Mutations in a minibinder against an EVE domain-containing protein

The target is an EVE domain-containing protein from Sulfolobales, possibly a single domain of it.

Target sequence: MYIVINGKINNFLFSLDDYLNRKSSFIKRFDEGIFIWGTSRLYSVEGPGTKVFLYLSRDEERGFDGCIVLSGVIKETGELKEKYWPEGEWPHYMAIKVSAIPKSVLENRDTKRWKCVTREELKKFNFRPLPGIQKLDDKIGEEIEIKLKS

Starting binder sequence: MTREEVAELALKLLKEFLPDEDVYLQYATEDILVWSLNNEFFVALNDGAVGVIDRNGMVISQVKAGPIEELTEEELRELMKKAAEKVREEQQ

Folding the sequences together gives this model.
């Protein structure tokens, strides 16, 4: 089963830096290859083994038009008993074993150079991102995974 | 329509279609509008979609929409009507 979660680019950049450099005390509790995502609720339906895409919403300040930047498998969810992201209140976490992050996302701070699965490409799959957990048909999820890895 | 006009009209329409619900605009960003319905359901409008979100954060219904600035009042009315119908179905 595939799901899409929707997030903000600032939170992604923080989590990506932590994923790559393993700076936080929290991420050190997990094996390498784990990406930490904050959540407002504990999503039991989206438990371990669920395949996930992270869609980042538009950020006008950066001129970023939104795209899927990561695929992975949920390994664990739980309560965050410490502050992880610098902004906002995020009482829960999702630990994602990363399957793919486009090379252009890993290598570039300039989001204009990112080659990710765009908002326009998602429309071709008849998928429209919403601020919630959205289920995907497995066939569509597999096609998006292929595009993300290409 | 402007984003403010969409936000105001959608609020009026949701109250019209769900007169027993405590409906209010909970969240507005540059690209997303969210209305709360008794803090049990949420309706979200983004470019390309209107969704109904349950208390667990799951999108339980969505309907295609155009860009917010291209919506007509008639289109918005139909979208809000469909969202309200879904909420009523889930409450039974």
């Amino acid at each position: 089963m595939y799901i899409v979660i929707n997030g903000k680019i600032n939170n992604f950049l923080f989590s990506l830096d932590d994923y790559l450099n393993r700076k936080s005390s929290f991420i050190k509790r997990f094996d390498e290859g784990i990406f930490i995502w904050g959540t407002s609720r504990l999503y039991s339906v989206e438990g371990p083994g669920t395949k996930v895409f992270l869609y980042l919403s538009r950020d006008e300040e950066r001129g970023f038009d939104g795209c899927i930047v990561l695929s992975g498998v949920i390994k664990e969810t739980g309560e965050l008993k410490e502050k992880y992201w610098p902004e906002g209140e995020w009482p829960h976490y999702m630990a994602i074993k990363v399957s793919a992050i486009p090379k252009s996302v890993l290598e570039n701070r300039d989001t204009k150079r990112w080659k990710c699965v765009t908002r326009e490409e998602l429309k071709k799959f008849n998928f429209r991102p919403l601020p919630g957990i959205q289920k995907l048909d497995d066939k569509i999820g597999e096609e998006i995974e292929i595009k993300l890895k290409s | 329509m402007t984003r403010e006009e969409v936000a105001e009209l959608a609020l009026k329409l949701l109250k019209e279609f769900l007169p027993d619900e405590d409906v209010y605009l909970q969240y507005a960003t540059e690209d997303i509008l969210v209305w709360s319905l008794n803090n049990e359901f949420f309706v979200a409008l983004n470019d390309g979609a209107v969704g109904v979100i349950d208390r667990n954060g799951m999108v339980i219904s969505q309907v295609k929409a155009g860009p917010i600035e291209e919506l007509t009042e008639e289109e918005l009315r139909e979208l809000m009507k469909k969202a309200a119908e879904k909420v009523r179905e889930e409450q039974q």

All structures and effects on binding described here are predictions from a model, not experimental results.

1. Problem: In the starting binder, loop residue Asp31 rests against target Arg58, and Ile32 on strand 2 against target Pro131. What follows from mutating aspartate 31 to glutamate and isoleucine 32 to phenylalanine? Solution: Predicted affinity increases greatly, and this candidate becomes the running best. Glu31 forms a salt bridge with target Arg119 and hydrogen bonds to Tyr55 and the Arg58 backbone. Phe32 spreads over target Asn6, Pro129, Leu130 and Pro131. Longer reach probably helps, though neither mutation is tested alone.

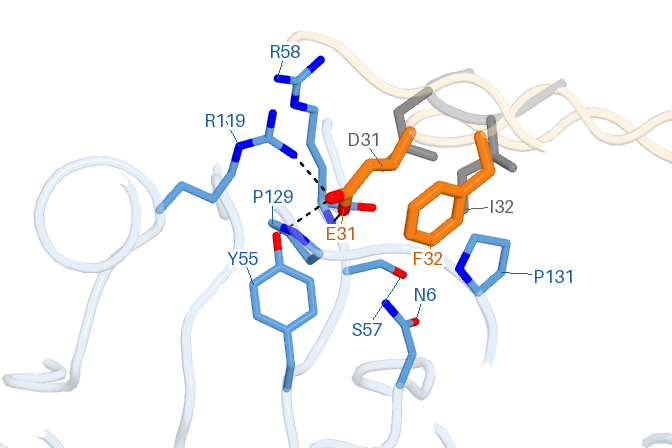
Aspartate 31 to glutamate and isoleucine 32 to phenylalanine, with old side chains gray, new ones orange, and target residues including Tyr55, Arg58, Arg119 and Pro131 blue. Only one of the repeated predictions is pictured each time, with dashes for its possible hydrogen bonds; a bond that most other predictions lack is treated as absent in the text.

2. Problem: On binder strand 5, Gln62 touches target Leu130 and hydrogen bonds to Gln134, while Lys64 hydrogen bonds to target Asn126. How do glutamine 62 to histidine and lysine 64 to proline fare? Solution: The pair is expected to reduce affinity. His62 keeps target Leu130 and trades Gln134 for the Arg128 backbone, while Pro64 has no lasting contact. Lost hydrogen bonds may be responsible, or proline's poor fit in a strand.

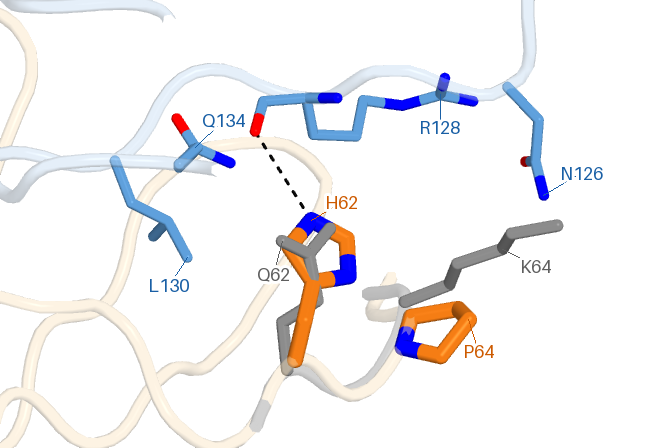
Glutamine 62 to histidine and lysine 64 to proline, beside target Asn126, Arg128, Leu130 and Gln134.

3. Problem: Binder Phe32 covers target Asn6 and Pro129 through Pro131, and loop residue Gly57 pairs its backbone with that of target Ile133. What is the effect of phenylalanine 32 to valine with glycine 57 to lysine? Solution: This candidate is less likely to bind, by the model. Lys57 preserves the backbone bond, but Val32 reaches only target Pro131, which also loses contact with binder Ile53. Reduced hydrophobic coverage is a plausible cause, although the lysine may contribute.

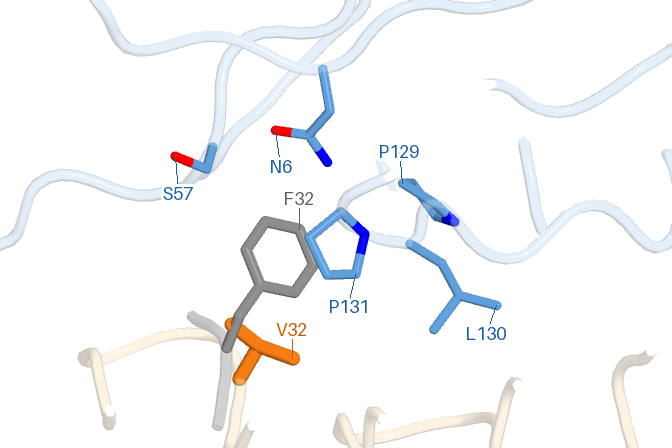
Phenylalanine 32 to valine, with target Asn6, Ser57, Pro129, Leu130 and Pro131.

4. Problem: Binder Asn46, on strand 3, hydrogen bonds to target Arg119 and the Pro129 backbone. Its loop neighbor Asp47 makes a salt bridge with target Arg58 and a backbone hydrogen bond to Arg119. What comes of asparagine 46 to isoleucine and aspartate 47 to asparagine? Solution: Predicted affinity decreases. Ile46 lies against target Arg128, Pro129 and Leu130, but Asn47 has no steady partner, and binder Glu31 loses target Tyr55. The added packing apparently cannot offset the lost polar contacts.

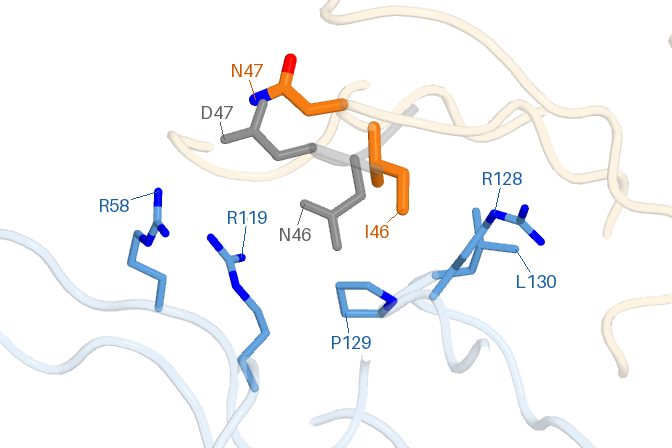
Asparagine 46 to isoleucine and aspartate 47 to asparagine, near target Arg58, Arg119 and Pro129.

5. Problem: Binder Asn46 still hydrogen bonds to target Arg119 and Pro129 in the running best. What does asparagine 46 to alanine do alone? Solution: It is predicted to be beneficial and joins the running best. Ala46 only grazes target Pro129 and Leu130, and binder Lys64 loses its bond to target Asn126. The contacts do not explain the gain; perhaps a small side chain fits more easily here.

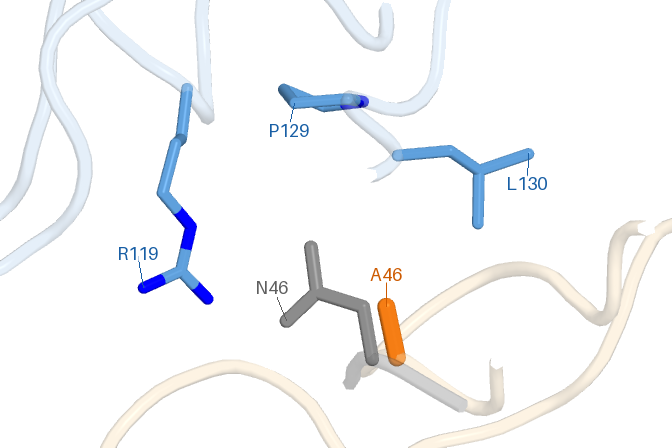
Asparagine 46 to alanine, with target Arg119, Pro129 and Leu130.

6. Problem: Binder Asp47 now only brushes target Arg58, Arg119 and Arg128, and Gly51 on strand 4 just reaches target Leu130. How do aspartate 47 to proline and glycine 51 to isoleucine compare with the running best? Solution: They are predicted to be severely damaging. The model cannot place the binder with confidence, leaving no contacts to interpret. Proline could distort the loop, or isoleucine could crowd target Leu130.

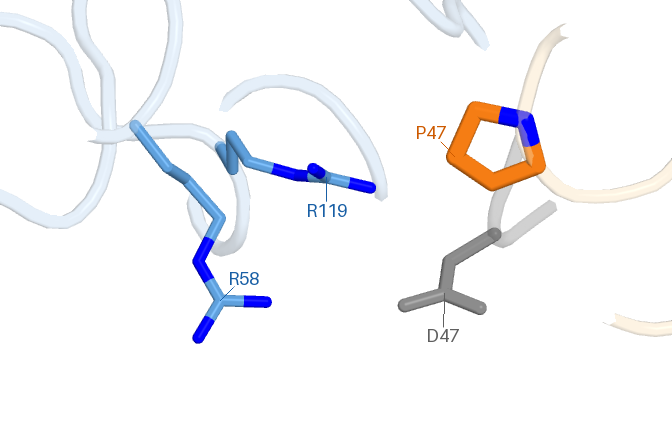
Aspartate 47 to proline, beside target Arg58 and Arg119.

7. Problem: Binder Ala46 makes only light contact with target Pro129 and Leu130. What happens on mutating alanine 46 to tryptophan? Solution: The candidate is far less likely to bind, by the model, and no reliable bound arrangement emerges. The large indole ring probably has no room, suggesting that light contact need not mean an empty pocket.

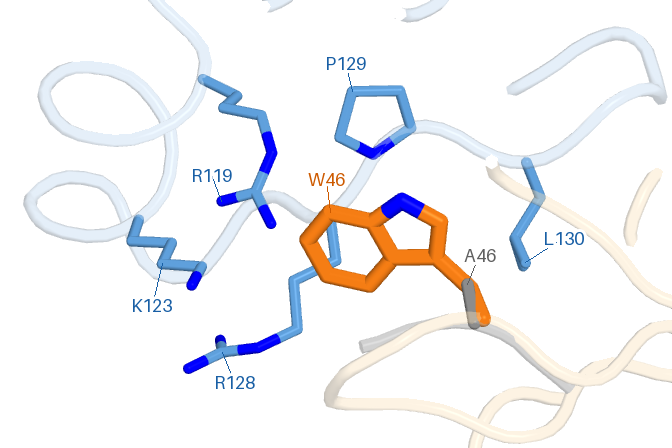
Alanine 46 to tryptophan, among target Arg119, Lys123, Arg128, Pro129 and Leu130.

8. Problem: Binder Val34, on strand 2, skims target Pro131, and Gly57 bonds backbone to backbone with target Ile133. What results from valine 34 to phenylalanine and glycine 57 to tryptophan? Solution: Predicted affinity decreases sharply. Yet Phe34 meets target Pro131, and Trp57 keeps the backbone bond while adding target Arg41, Tyr43 and Gly132. Binder Phe32 loses target Asn6, so the bulky rings may shift the interface, but the contacts alone do not explain so large a drop.

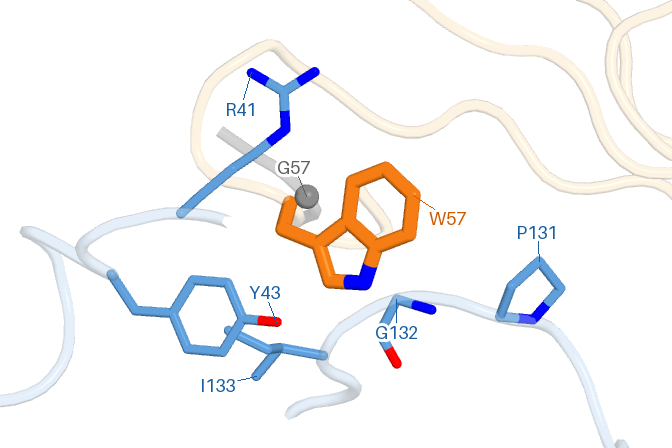
Glycine 57 to tryptophan, with target Arg41, Tyr43, Gly132 and Ile133.

9. Problem: Ala44, on binder strand 3, sits against target Pro131. How does alanine 44 to methionine fare? Solution: The mutation is predicted to be strongly deleterious, and the binder's placement becomes uncertain. Alanine's methyl group likely fills the available space already, so a longer side chain would hold the target loop away from the binder's sheet.

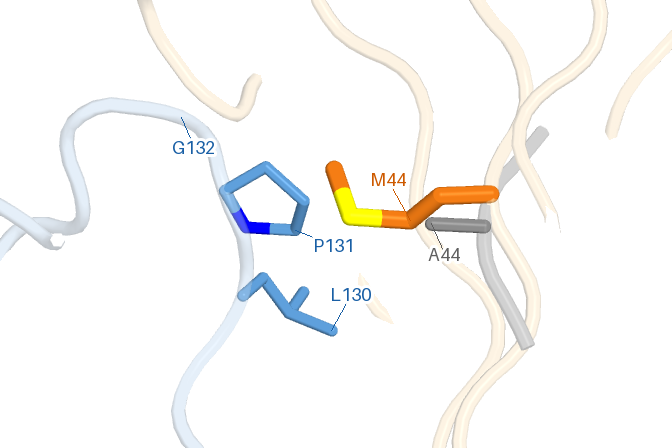
Alanine 44 to methionine, next to target Leu130, Pro131 and Gly132.

10. Problem: Binder Glu31 engages target Tyr55, Ser57 and Arg58, while Phe32 lies over target Asn6 and Pro129 through Pro131. What do glutamate 31 to glycine and phenylalanine 32 to valine do? Solution: They are expected to reduce affinity greatly, and the model yields no dependable complex. Removing the carboxylate and the aromatic ring together probably costs both a polar and a hydrophobic anchor.

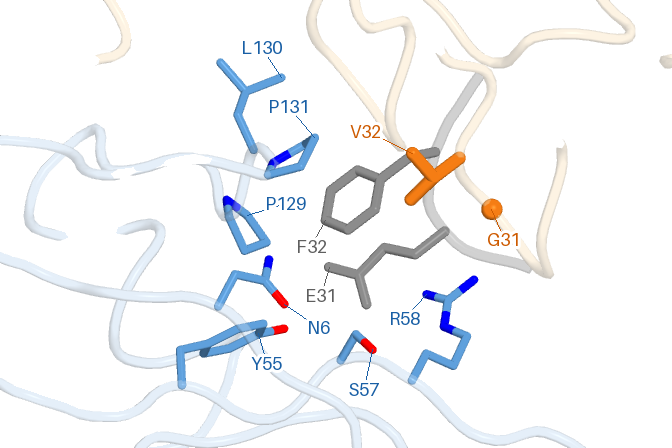
Glutamate 31 to glycine and phenylalanine 32 to valine, near target Asn6, Tyr55, Arg58 and Pro131.

11. Problem: Binder Glu31 hydrogen bonds to target Tyr55 and the Arg58 backbone. Binder loop residue Val59 nestles among target Leu130 and Gly132 through Gln134, pairing backbones with Ile133. What about glutamate 31 to methionine with valine 59 to glutamine? Solution: By the model, this candidate is much less likely to bind. Met31 merely touches target Arg58. Gln59 adds bonds to the target backbone at Leu130 and Pro131, but binder Gln62 loses its bond to target Gln134. The missing carboxylate is a likely cause, though Gln59 may share the blame.

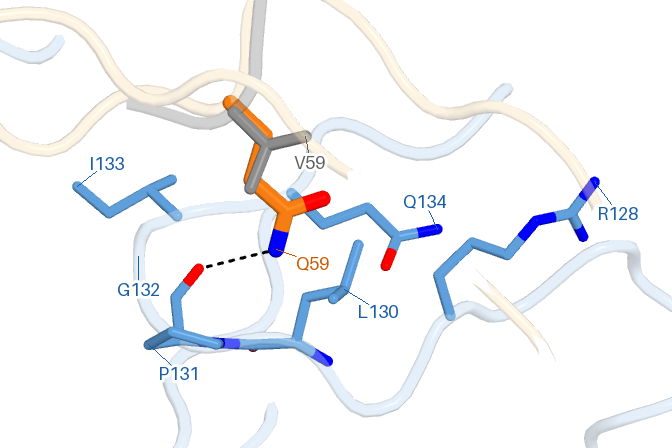
Valine 59 to glutamine, with target Leu130, Pro131, Ile133 and Gln134.

12. Problem: Binder loop residue Glu30 lies against target Asp59 and Glu60, both also negative, and hydrogen bonds to the Glu60 backbone. What is the effect of glutamate 30 to glutamine? Solution: It is predicted to be neutral, and the running best keeps Glu30. Gln30 retains the hydrogen bond and removes the like-charge pairing, but no longer touches target Asp59. Repulsion here may therefore cost little.

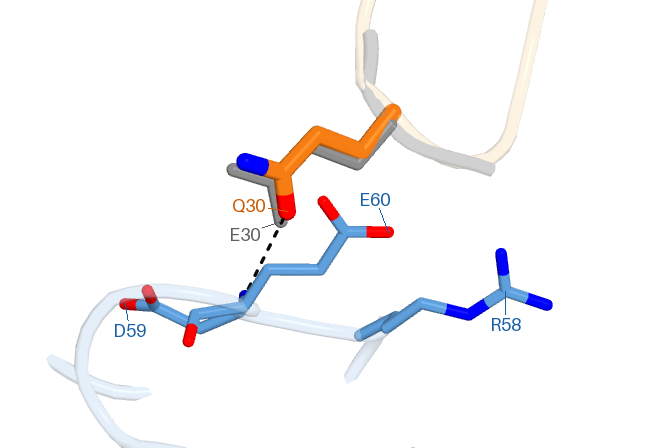
Glutamate 30 to glutamine, beside target Arg58, Asp59 and Glu60.

13. Problem: Binder Glu30 contacts target Asp59 and Glu60, and Ala46 grazes target Pro129 and Leu130. What follows from glutamate 30 to aspartate and alanine 46 to serine? Solution: The pair is expected to enhance affinity, and both enter the running best. Asp30 stays near the acidic residues but adds packing and a backbone hydrogen bond with target Arg58. Ser46 touches only lightly, and binder Lys64 settles against target Arg128. A snugger loop may explain the gain, though neither mutation is isolated.

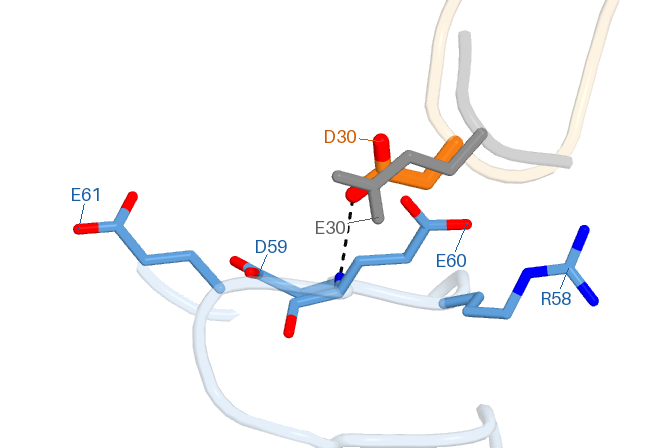
Glutamate 30 to aspartate, with target Arg58, Asp59, Glu60 and Glu61.

14. Problem: Binder Glu31 touches target Ser57 and hydrogen bonds to Tyr55 and the Arg58 backbone. How does glutamate 31 to leucine fare? Solution: Predicted affinity decreases steeply. Leu31 keeps only packing against target Arg58, and binder Asp30 loses its hold on that arginine. Leucine's side chain cannot form hydrogen bonds, so this single mutation suggests that those made by glutamate matter greatly.

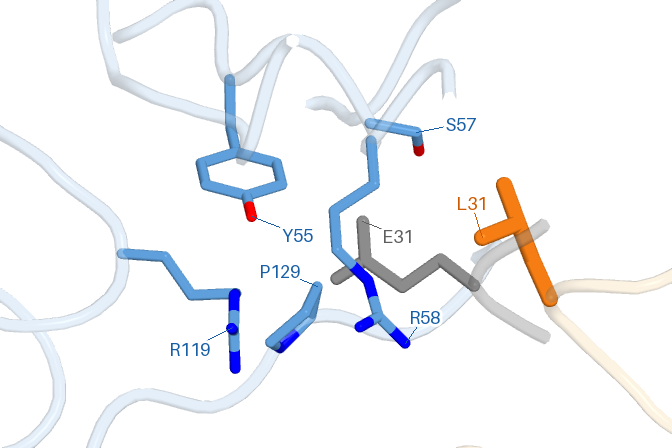
Glutamate 31 to leucine, among target Tyr55, Ser57, Arg58 and Arg119.

15. Problem: Binder Asp30 contacts target Arg58 and Glu60, while Gly51 lies just within reach of target Leu130. What comes of aspartate 30 to glutamine and glycine 51 to phenylalanine? Solution: The combination is predicted to be highly damaging, with no trustworthy binding geometry. Because glutamine at position 30 is tolerated in candidate 12, crowding by Phe51 is the likelier cause, consistent with Ile51 in candidate 6.

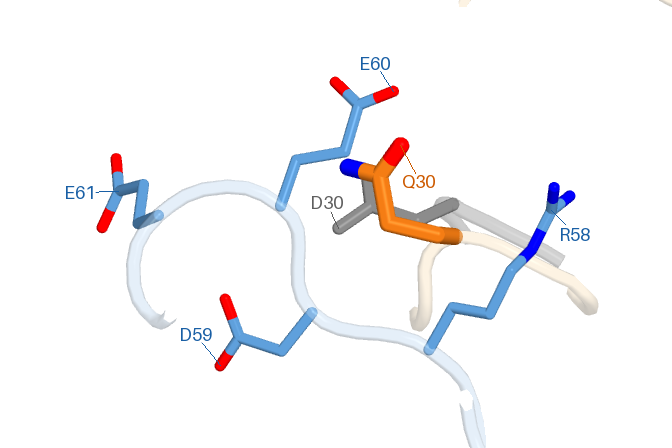
Aspartate 30 to glutamine, near target Arg58, Asp59, Glu60 and Glu61.

16. Problem: Binder Asp30 leans on target Arg58 and Glu60, and loop residue Met58 on target Ile133 and Lys135. What do aspartate 30 to glutamate and methionine 58 to valine do? Solution: They are predicted to be deleterious. Glu30 keeps its backbone bond to target Arg58 but loses the packing there, and Val58 touches target Val45 in place of Ile133 and Lys135. Either loss could account for the decline.

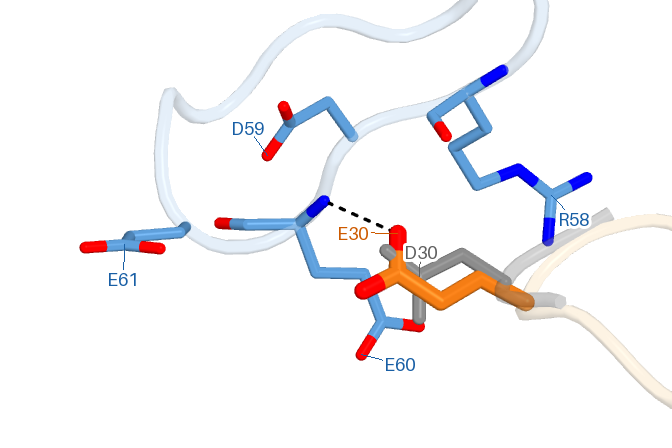
Aspartate 30 to glutamate, with target Arg58, Asp59, Glu60 and Glu61.

17. Problem: Binder Lys64 rests against target Arg128, which is also positively charged. What happens with lysine 64 to phenylalanine? Solution: The mutation is predicted to be tolerated, with about the same affinity, and the running best keeps Lys64. Phe64 contacts target Asn126 and Arg128 without the like charge, suggesting that this repulsion matters little.

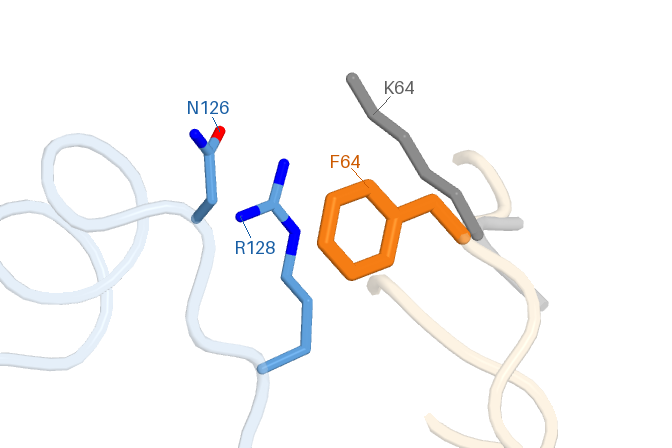
Lysine 64 to phenylalanine, beside target Asn126 and Arg128.

18. Problem: Binder Ser46 lightly touches target Pro129 and Leu130, and loop residue Asn56 brushes target Arg41. How do serine 46 to asparagine and asparagine 56 to glutamine fare? Solution: They are expected to reduce affinity. Asn46 gains a hydrogen bond to the target Pro129 backbone, while Gln56 only skims target Arg41 and Tyr43. The result fits a preference for small residues at position 46, although Gln56 may contribute.

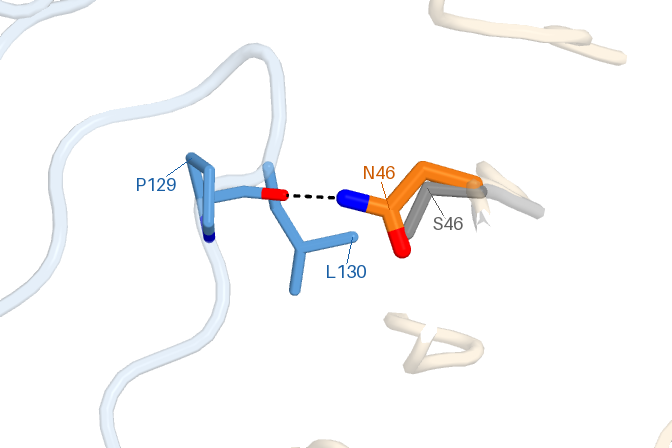
Serine 46 to asparagine, with target Pro129 and Leu130.

The best design overall is candidate 13, which is far more likely to bind than the start, by the model, and has a confidently predicted interface. Relative to the start, it carries glutamate 30 to aspartate, aspartate 31 to glutamate, isoleucine 32 to phenylalanine and asparagine 46 to serine.

Final binder sequence: MTREEVAELALKLLKEFLPDEDVYLQYATDEFLVWSLNNEFFVALSDGAVGVIDRNGMVISQVKAGPIEELTEEELRELMKKAAEKVREEQQ

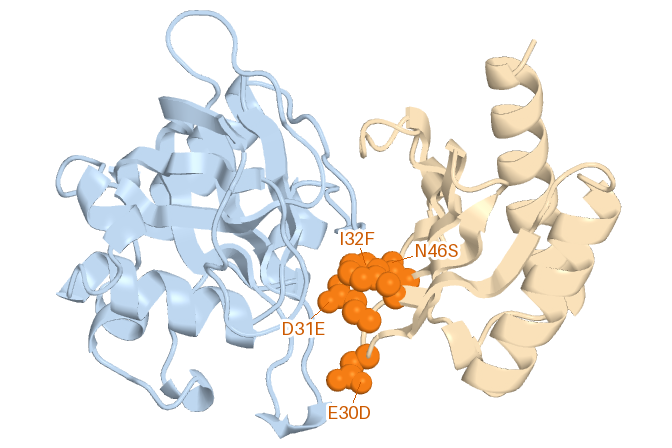
The whole final complex, with the target pale blue, the binder pale orange, and side chains that differ from the start as orange spheres.

The predictions favor a binder that holds two parts of this target. Around target Tyr55 and Arg58, they favor glutamate at binder position 31 for its hydrogen bonds. Binder Asp30 and Asp47 also engage Arg58 in the best design, though their separate contributions are untested. Along the target loop from Arg128 to Lys135, they favor an aromatic Phe32 on the binder, with small residues nearby: alanine at 44, alanine or serine at 46, and probably glycine at 51. The best design also retains binder Gly57 and Val59 for backbone pairing with target Ile133, Met58 for packing, and Gln62 for its bond to target Gln134.

The predictions disfavor bulk at binder positions 44, 46 and probably 51, loss of the carboxylate at 31, and large rings placed at 34 and 57 together. Removing like charges at 30 or 64 brings no clear predicted gain, and extra contacts appear to help only when the target loop can still lie close against the binder's sheet.